# Designing an antibody Fv against a bacterial heavy-metal-associated domain-containing protein

Target, a bacterial heavy-metal-associated domain-containing protein: MTVDIKSKSIMCSGCAQTITKALMGVIGVKSVSVDVPKKTVTVDFDERTTSELVLRTVMIGAGYPPDA

Starting Fv, with each chain numbered sequentially: VH: QVQLVQSGPEVKKPGTSMKISCKASGFTLDYAFTQWVRQARGQRLEWIGWIFGKFGLTNYAQKFQERVTITRDMSTSTAYMELSSLRSEDTAVYYCAALYFTEEMYEYWGQGTLVTVSS VL: DIQMTQSPSSLSASVGDRVTITCRASQSVGYFLNWYQQKPGRAPKLLIYAASKLQSGVPSRFSGSGSGTDFTLTISSLQPEDFATYYCQQLFYTPLTFGQGTKLEIK

Predicted complex (target, then binder):
């Protein structure tokens, strides 16, 4: 399953690396890509193992709260 | 059996440091957010910070940023919170709580640790 | 910091009553809101997460609603064991702040 999560806080490649590291640490996440210009994180994950709620919470914890 | 067990109560003098342990059993901290919260007598719960994810990323409330360190030891499934430069207003019950995620959210709390700071 | 304001600060109710507690955020937190029950001398217990999702093992008389800035915890038929203080917590932006609490007393 794939979701796009936007966050205005994504400003640079350093942000992208932090977000990727945080999300790749979640069980069931298969891949993460971050489009810095679009401020969008794309996550491919196993919805039997994790959820969008978890992914958004991880982004909050990493200091990149998703847009409301 | 899932639980978090915290270290025992402490009595400290102002200006010293304290360090509380929080041992998880029945789950691993790799896939959990471990937050630290305190509650002074008659006061609301106050969030201190958390450590999360496989790589131990931390975030602290600005009020505590200069005095708090949250760490964990993955081999013992134990989280730690150290607060330095203690003051009398740091007297509180300190809790650890772990948010363990699958498609549902599970949250487990430690029993609390009373820290008393007195001159 | 996002301020969380609960209403009422305290209330008295009888067994069997329907009880409603509100929580208001100073800015939108989406659905990132938890409700907790705390009994004297004990750690808080999670009741509701993501504004409306019931934690496993929590009685179905508890429910949550709302999003954005206004949230409600409802107890549909108050039981003696529900005597406690209730807190909301926003999980949208650090520090992950709590409301001041609502003390529920048995009349």
């Amino acid at each position: 399953m794939t979701v796009d999560i936007k966050s205005k806080s994504i400003m640079c490649s350093g942000c992208a690396q932090t977000i990727t590291k945080a999300l790749m640490g979640v069980i069931g996440v298969k891949s993460v890509s971050v489009d810095v210009p679009k401020k969008t994180v794309t996550v491919d994950f196993d919805e039997r193992t994790t959820s969008e709620l978890v992914l958004r919470t991880v982004m909050i914890g990493a200091g990149y709260p998703p847009d409301a | 059996q899932v639980q978090l067990v915290q270290s025992g109560p402490e009595v400290k003098k102002p200006g010293t440091s304290m360090k509380i342990s929080c041992k998880a059993s029945g789950f691993t901290l790799d896939y959990a957010f471990t937050q630290w919260v305190r509650q002074a007598r008659g006061q609301r719960l106050e969030w201190i910070g958390w450590i999360f994810g496989k790589f131990g990323l931390t975030n602290y409330a600005q009020k505590f940023q200069e005095r708090v360190t949250i760490t964990r030891d993955m081999s013992t499934s134990t989280a730690y919170m150290e607060l330095s430069s203690l003051r009398s207003e740091d007297t509180a019950v300190y809790y650890c709580a772990a948010l363990y995620f699958t498609e549902e959210m599970y949250e487990y709390w430690g029993q609390g640790t009373l820290v008393t700071v007195s001159s | 910091d996002i301020q969380m304001t609960q209403s009422p600060s305290s209330l008295s109710a009888s067994v069997g009553d329907r009880v409603t507690i509100t929580c208001r955020a100073s800015q939108s937190v989406g659905y990132f809101l938890n409700w907790y029950q705390q009994k004297p001398g004990r750690a808080p217990k999670l009741l509701i997460y993501a504004a409306s999702k019931l934690q496993s093992g929590v009685p179905s008389r508890f429910s949550g609603s709302g999003s954005g800035t206004d949230f409600t915890l409802t107890i549909s038929s108050l039981q003696p064991e529900d005597f406690a203080t209730y807190y909301c917590q926003q999980l949208f932006y650090t520090p992950l702040t709590f409301g001041q609490g609502t003390k529920l007393e048995i009349k």

All structures and binding outcomes here were computed, and none was measured.

## Heavy Tyr31 to Phe and Leu57 to Asn

This variant was predicted to bind more weakly than the starting design. Heavy Tyr31 in CDR-H1 had rested on target Ile27, and heavy Leu57 in CDR-H2 on target Ala22. The substitutions removed a hydroxyl from the former and made the latter polar, but the complex could not be modelled reliably and neither could be singled out.

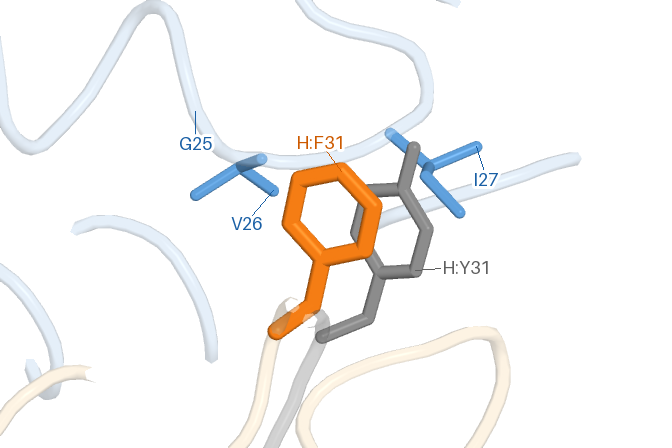
Heavy Tyr31 to Phe near target Gly25, Val26 and Ile27, with the old side chain gray, the new one orange and target residues blue. These views use one predicted model apiece and draw its polar contacts as dashes; the text goes by what most predictions agree on, which may be fewer bonds.

## Heavy Phe52 to Leu and Glu103 to Leu

Set against the starting design, this variant bound tighter in the model. In CDR-H3, heavy Glu103 had only grazed the target stretch from Glu47 to Ser51. Leucine there packed against Thr50 and formed a backbone-to-backbone hydrogen bond with Thr49. Heavy Leu52 kept the phenylalanine's contact with target Ala22 but lost Gly61 and Ala62.

Removing a negative charge near target Glu47 may have helped, though it was not tested alone. Both substitutions were carried forward.

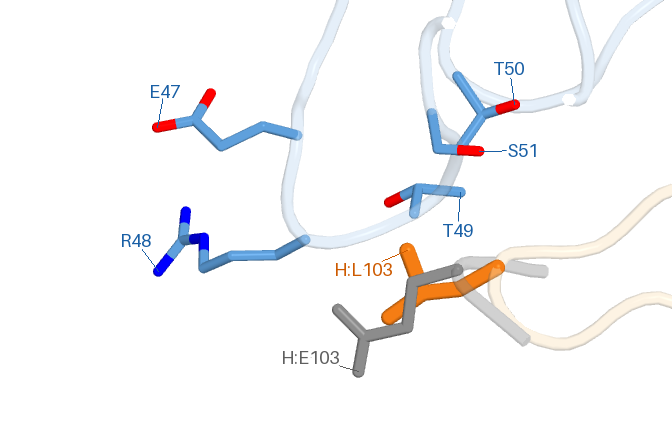
Heavy Glu103 to Leu beside target Glu47 through Ser51.

## Heavy Leu52 to Ile and light Tyr31 to Asn

These substitutions left the predicted hold on the target looser than that of the best design so far. Heavy Ile52 gave up target Ala22 and merely brushed Gly61 and Ala62, while light Asn31 lost the tyrosine's packing on target Leu53. Heavy Phe101 gained target Thr57, but heavy Phe55 lost Gly25 and heavy Met105 lost Leu53 and Val54. This wider loss of packing plausibly explained the result.

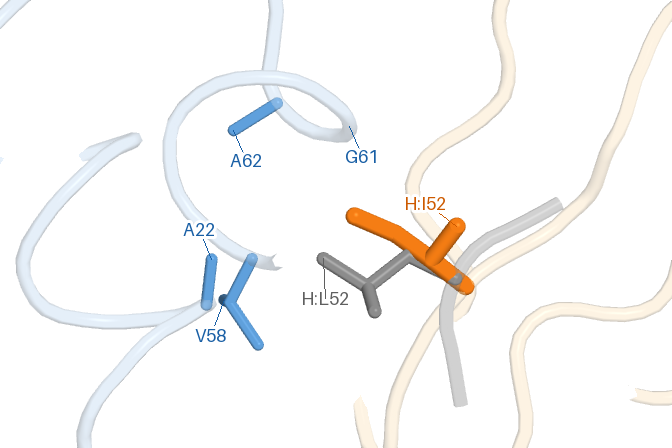
Heavy Leu52 to Ile among target Ala22, Val58, Gly61 and Ala62.

## Heavy Asp30 to Ser and Phe55 to Tyr, light Tyr31 to Val and Phe32 to Gln

This combination greatly impaired predicted binding. Heavy Asp30 had been peripheral, but heavy Phe55 had covered target Lys21 and Gly25. In CDR-L1, light Tyr31 had met target Leu53, and light Phe32 had lain against Arg56 and Ile60. Trading those light-chain rings for smaller side chains may have cost nonpolar contact, but there was no dependable structure to check.

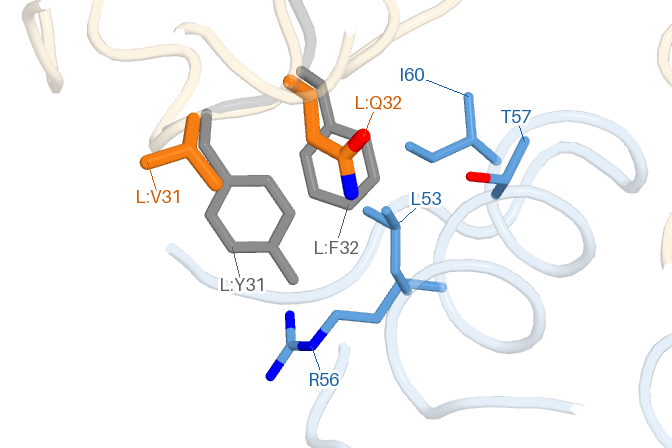
Light Phe32 to Gln and Tyr31 to Val facing target Leu53, Arg56, Thr57 and Ile60.

## Heavy Leu52 to Val, Phe55 to Tyr, Phe101 to Trp and Leu103 to Phe

The prediction for this set was a probable impairment. It shortened the side chain on target Ala22, added a hydroxyl near Lys21, and enlarged the CDR-H3 residues that had met Val26, Val54, Val58 and Thr50. Crowding was one possible cause, although the variant's placement on the target was too uncertain to tell.

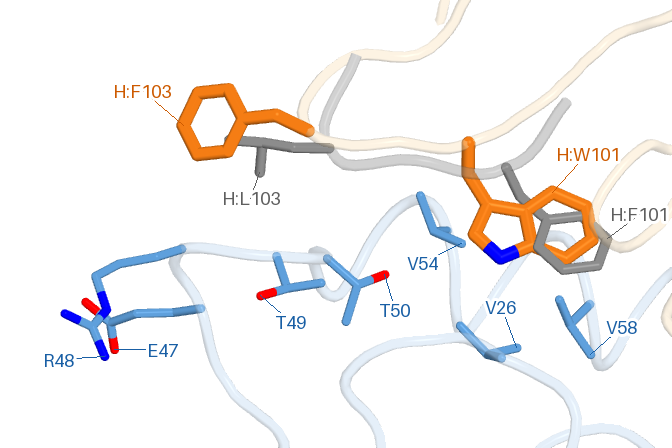
Heavy Phe101 to Trp and Leu103 to Phe near target Val26, Glu47 through Thr50, Val54 and Val58.

## Heavy Met105 to Asn

There was reason to expect weaker binding from this substitution. Heavy Met105 in CDR-H3 had packed against Leu53, Val54 and Thr57 on a target helix. No trustworthy arrangement emerged with asparagine, whose short, polar side chain was probably a poor replacement on this largely nonpolar patch.

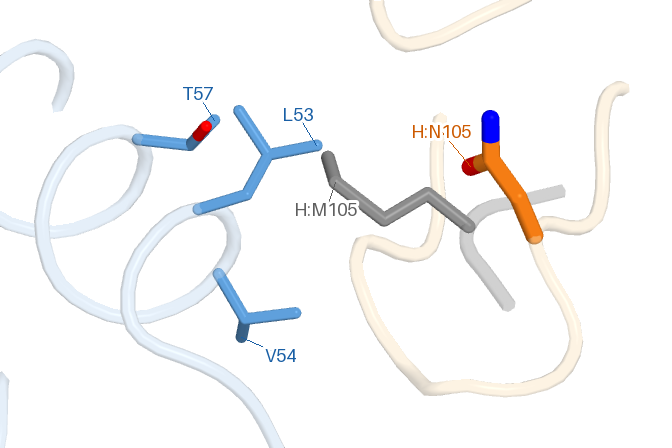
Heavy Met105 to Asn opposite target Leu53, Val54 and Thr57.

## Light Phe32 to Ile and Ala50 to Pro

This pair tended to worsen binding in the model. Light Phe32 had contacted target Arg56 and Ile60, and light Ala50 in CDR-L2 had contacted Leu53. Isoleucine removed a flat ring and proline restricted the backbone. Either could have disturbed the fit, which the model left unresolved.

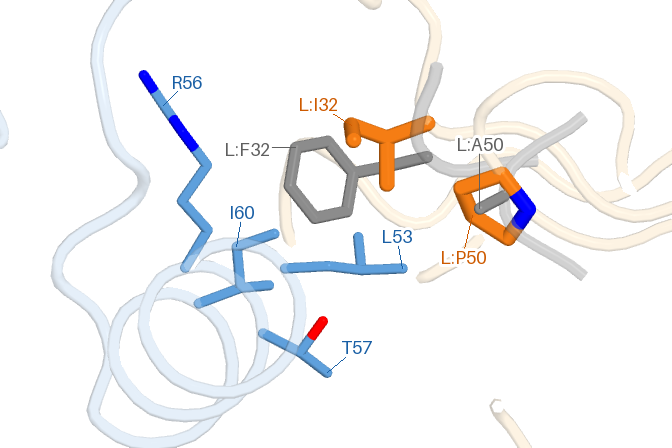
Light Phe32 to Ile and Ala50 to Pro beside target Leu53, Arg56, Thr57 and Ile60.

## Heavy Phe55 to Pro

Compared with the best design so far, this variant was predicted to bind tighter. Proline in CDR-H2 kept the contact with target Lys21 and gave up Gly25. Heavy Leu57 shifted from target Ala22 to Thr18 and Ala62, and light Phe92 gained Ile60. The compact, rigid residue may have helped by settling the loop in a better position. It was carried forward.

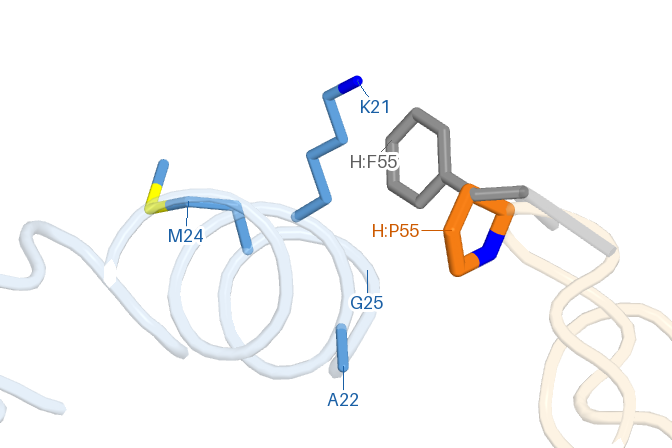
Heavy Phe55 to Pro near target Lys21, Ala22, Met24 and Gly25.

## Heavy Tyr31 to Trp and Asn59 to Gly

Together these loosened the modelled grip. Heavy Trp31 retained target Ile27, added Val26 and hydrogen-bonded to the Gly25 backbone. Heavy Gly59 lost the asparagine's faint contact with target Gly61 and Gly63, and light Phe92 lost Pro66. The contacts did not clearly explain the decline, though glycine may have made CDR-H2 too flexible.

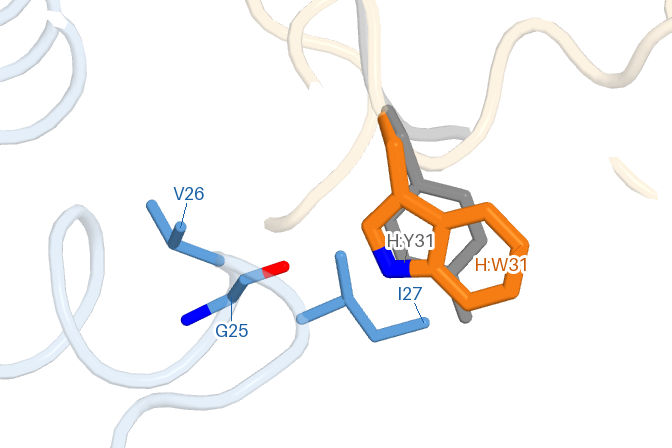
Heavy Tyr31 to Trp beside target Gly25, Val26 and Ile27.

## Light Gly30 to Ser, Tyr31 to Ile, Lys53 to Arg and Phe92 to Lys

This group improved predicted binding. Light Ser30 hydrogen-bonded to the backbone of target Ala68, where glycine had made no lasting contact. Light Lys92 in CDR-L3 kept the packing on target Pro65, gave up Ile60, and hydrogen-bonded to the backbone of Pro66 rather than packing on it, also bonding to that of Asp67. Light Arg53 stayed on target Leu53, while light Ile31 only skimmed that residue and light Phe32 lost it.

Hydrogen bonds to the target's exposed tail may have outweighed the lost packing, but no substitution could be credited alone. All four were carried forward.

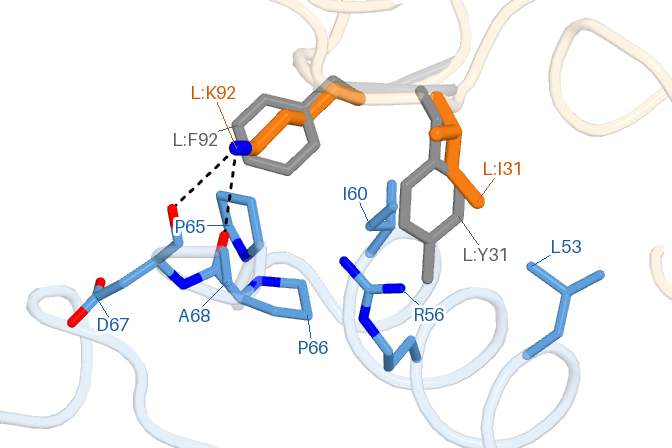
Light Phe92 to Lys and Tyr31 to Ile near target Leu53, Arg56, Ile60 and Pro65 through Ala68.

## Light Phe32 to Ile

On its own, this substitution was a large predicted impairment. Isoleucine still reached target Ile60 but no longer Arg56, and light Arg53 came away from target Leu53. An aromatic face can lie along an arginine side chain, and the branched isoleucine apparently could not supply that fit.

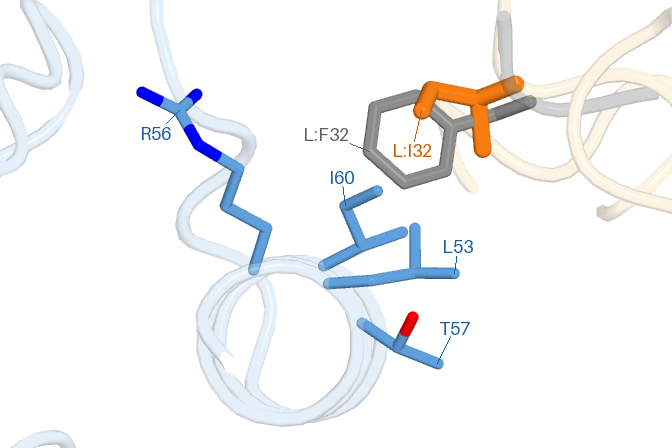
Light Phe32 to Ile facing target Leu53, Arg56, Thr57 and Ile60.

## Light Phe32 to Trp and Ala50 to Leu

This variant was expected to bind much more weakly. Light Trp32 kept target Arg56 and Ile60 and added Leu53 and Thr57, while light Leu50 remained on Leu53. However, light Tyr49 and Arg53 both lost target Leu53, and light Lys92 lost its bond to Asp67. The added bulk seemed to gain local contact by displacing its neighbours.

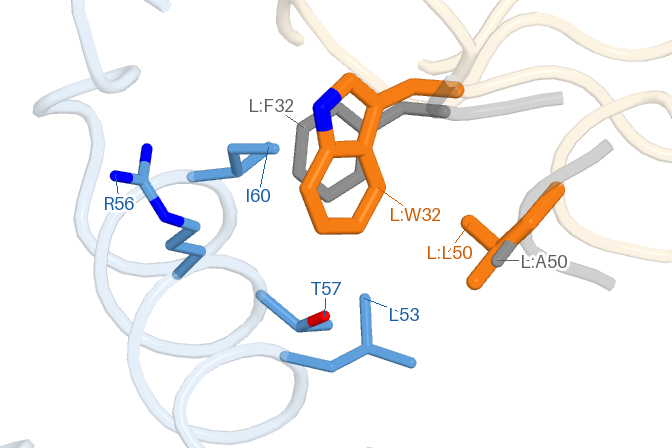
Light Phe32 to Trp and Ala50 to Leu against target Leu53, Arg56, Thr57 and Ile60.

## Heavy Lys54 to Phe

This substitution left computed binding about where it was. Heavy Lys54 in CDR-H2 had lightly touched target Ala22 and Gly25, and phenylalanine packed on Gly25. That shallow contact apparently added little, and lysine was retained.

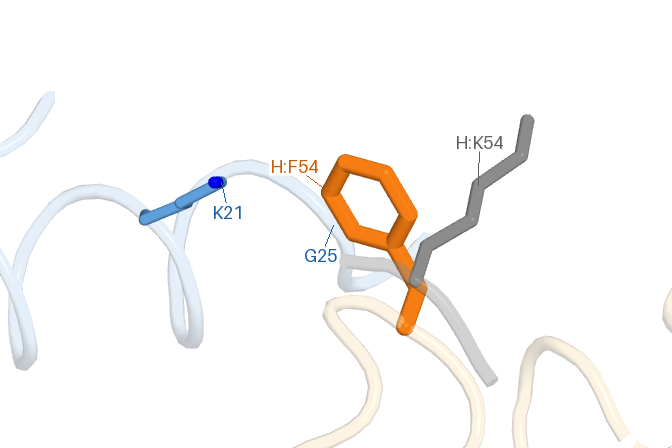
Heavy Lys54 to Phe near target Lys21 and Gly25.

## Heavy Phe101 to Val and Leu103 to Val, light Tyr49 to Ser and Leu91 to Phe

This variant and the best design so far were predicted to bind about equally. Heavy Val101 met target Val58 instead of Val26 and Val54. Heavy Val103 packed on target Thr49 and Thr50 without the backbone hydrogen bond. At a framework position, light Ser49 lost target Leu53, while light Phe91 turned a marginal contact with Ile60 into packing. Gains and losses may have cancelled, and none of the substitutions was kept.

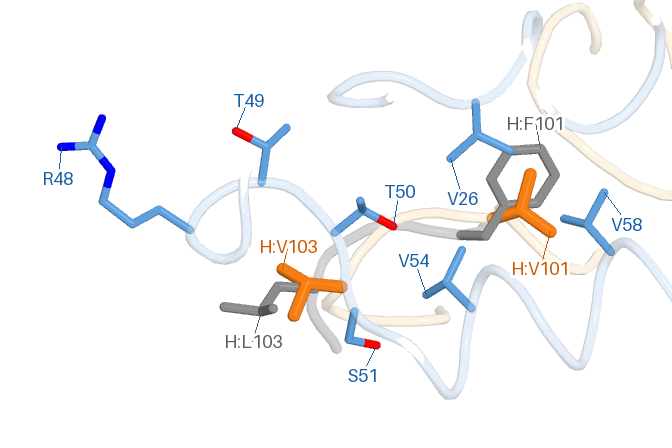
Heavy Leu103 to Val and Phe101 to Val near target Val26, Arg48 through Ser51, Val54 and Val58.

## Heavy Phe33 to Arg and light Leu91 to Ala

These substitutions left the predicted hold far tighter. Heavy Phe33 in CDR-H1 had packed on target Thr57, Val58 and Gly61, whereas arginine only brushed Thr57, Ile60 and Gly61. Light Ala91, like the leucine, scarcely reached target Ile60. Heavy Leu52 gained target Ala62 and heavy Lys54 settled on Gly25, while heavy Leu103 lost its hydrogen bond to Thr49.

The direct contacts did not explain so large a gain, although the Fv may have seated differently. Both substitutions were carried forward.

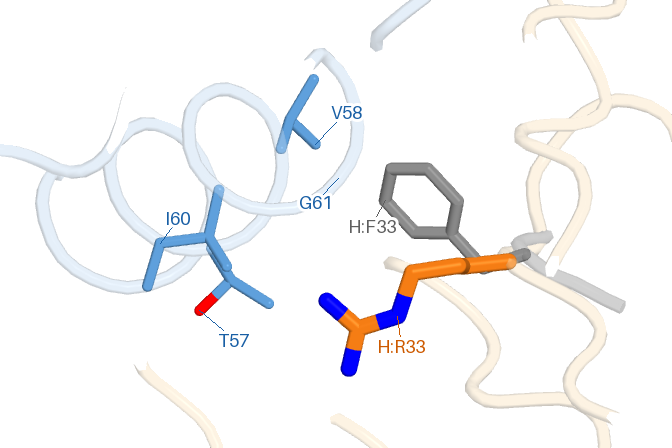
Heavy Phe33 to Arg beside target Thr57, Val58, Ile60 and Gly61.

## Heavy Trp50 to Asn and Thr102 to Gln

This pair severely impaired binding in the model. In CDR-H2, heavy Asn50 preserved the tryptophan's hydrogen bond to the target Gly61 backbone but not its packing on Ile60 and Gly61. Heavy Gln102 reached target Ile27, where threonine had only grazed Thr49 and Val54. Heavy Leu103 lost target Ser51, and light Lys92 lost Pro65. The missing ring was a plausible cause, though it was not tested separately.

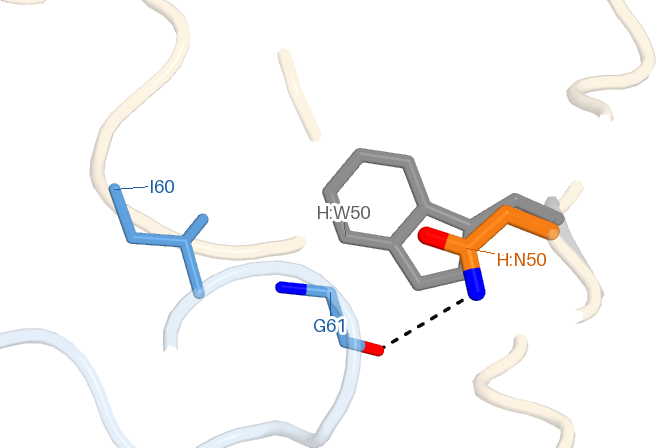
Heavy Trp50 to Asn next to target Ile60 and Gly61.

## The resulting design

The best design overall carried heavy Arg33, Leu52, Pro55 and Leu103 with light Ser30, Ile31, Arg53, Ala91 and Lys92. It was predicted to bind far better than the start, with a confidently modelled interface.

Its sequence: VH: QVQLVQSGPEVKKPGTSMKISCKASGFTLDYARTQWVRQARGQRLEWIGWILGKPGLTNYAQKFQERVTITRDMSTSTAYMELSSLRSEDTAVYYCAALYFTLEMYEYWGQGTLVTVSS VL: DIQMTQSPSSLSASVGDRVTITCRASQSVSIFLNWYQQKPGRAPKLLIYAASRLQSGVPSRFSGSGSGTDFTLTISSLQPEDFATYYCQQAKYTPLTFGQGTKLEIK

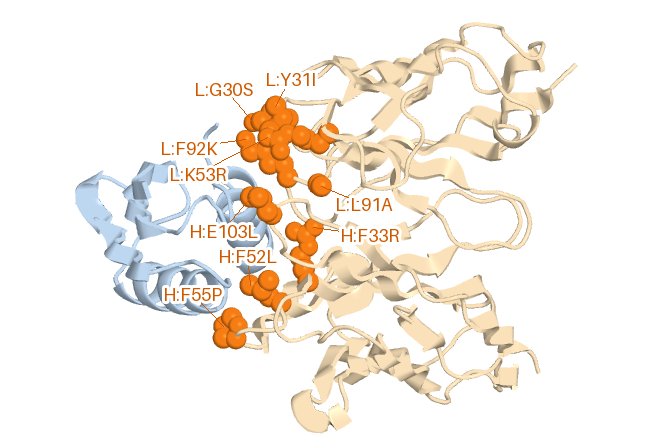
The whole final complex, with the target pale blue, the binder pale orange and side chains that differ from the start as orange spheres.

## What the predictions favor on this target

The predictions favored well-fitted nonpolar side chains along the target helix from Leu53 to Ala62. Single substitutions supported phenylalanine at light 32, against Arg56 and Ile60, and methionine at heavy 105, against Leu53, Val54 and Thr57. Heavy Trp50 both packed and hydrogen-bonded at target Gly61, heavy Phe101 covered Val54 and Val58, and light Tyr49, Ala50 and Arg53 surrounded Leu53.

Around target Thr18, Lys21 and Ala22, the models favored compact proline at heavy 55, flanked by leucines at 52 and 57, with heavy Tyr31 nearby on Ile27. Evidence from combined substitutions also favored an uncharged residue at heavy 103, hydrogen-bond donors at light 30 and 92 facing the target's tail, and heavy Arg33 paired with light Ala91.

The predictions argued against replacing light Phe32, putting short polar residues at heavy 105 and probably heavy 50, and enlarging light 32 and 50 together. Extra contact at one residue was a poor guide to predicted binding, especially when its neighbours lost theirs.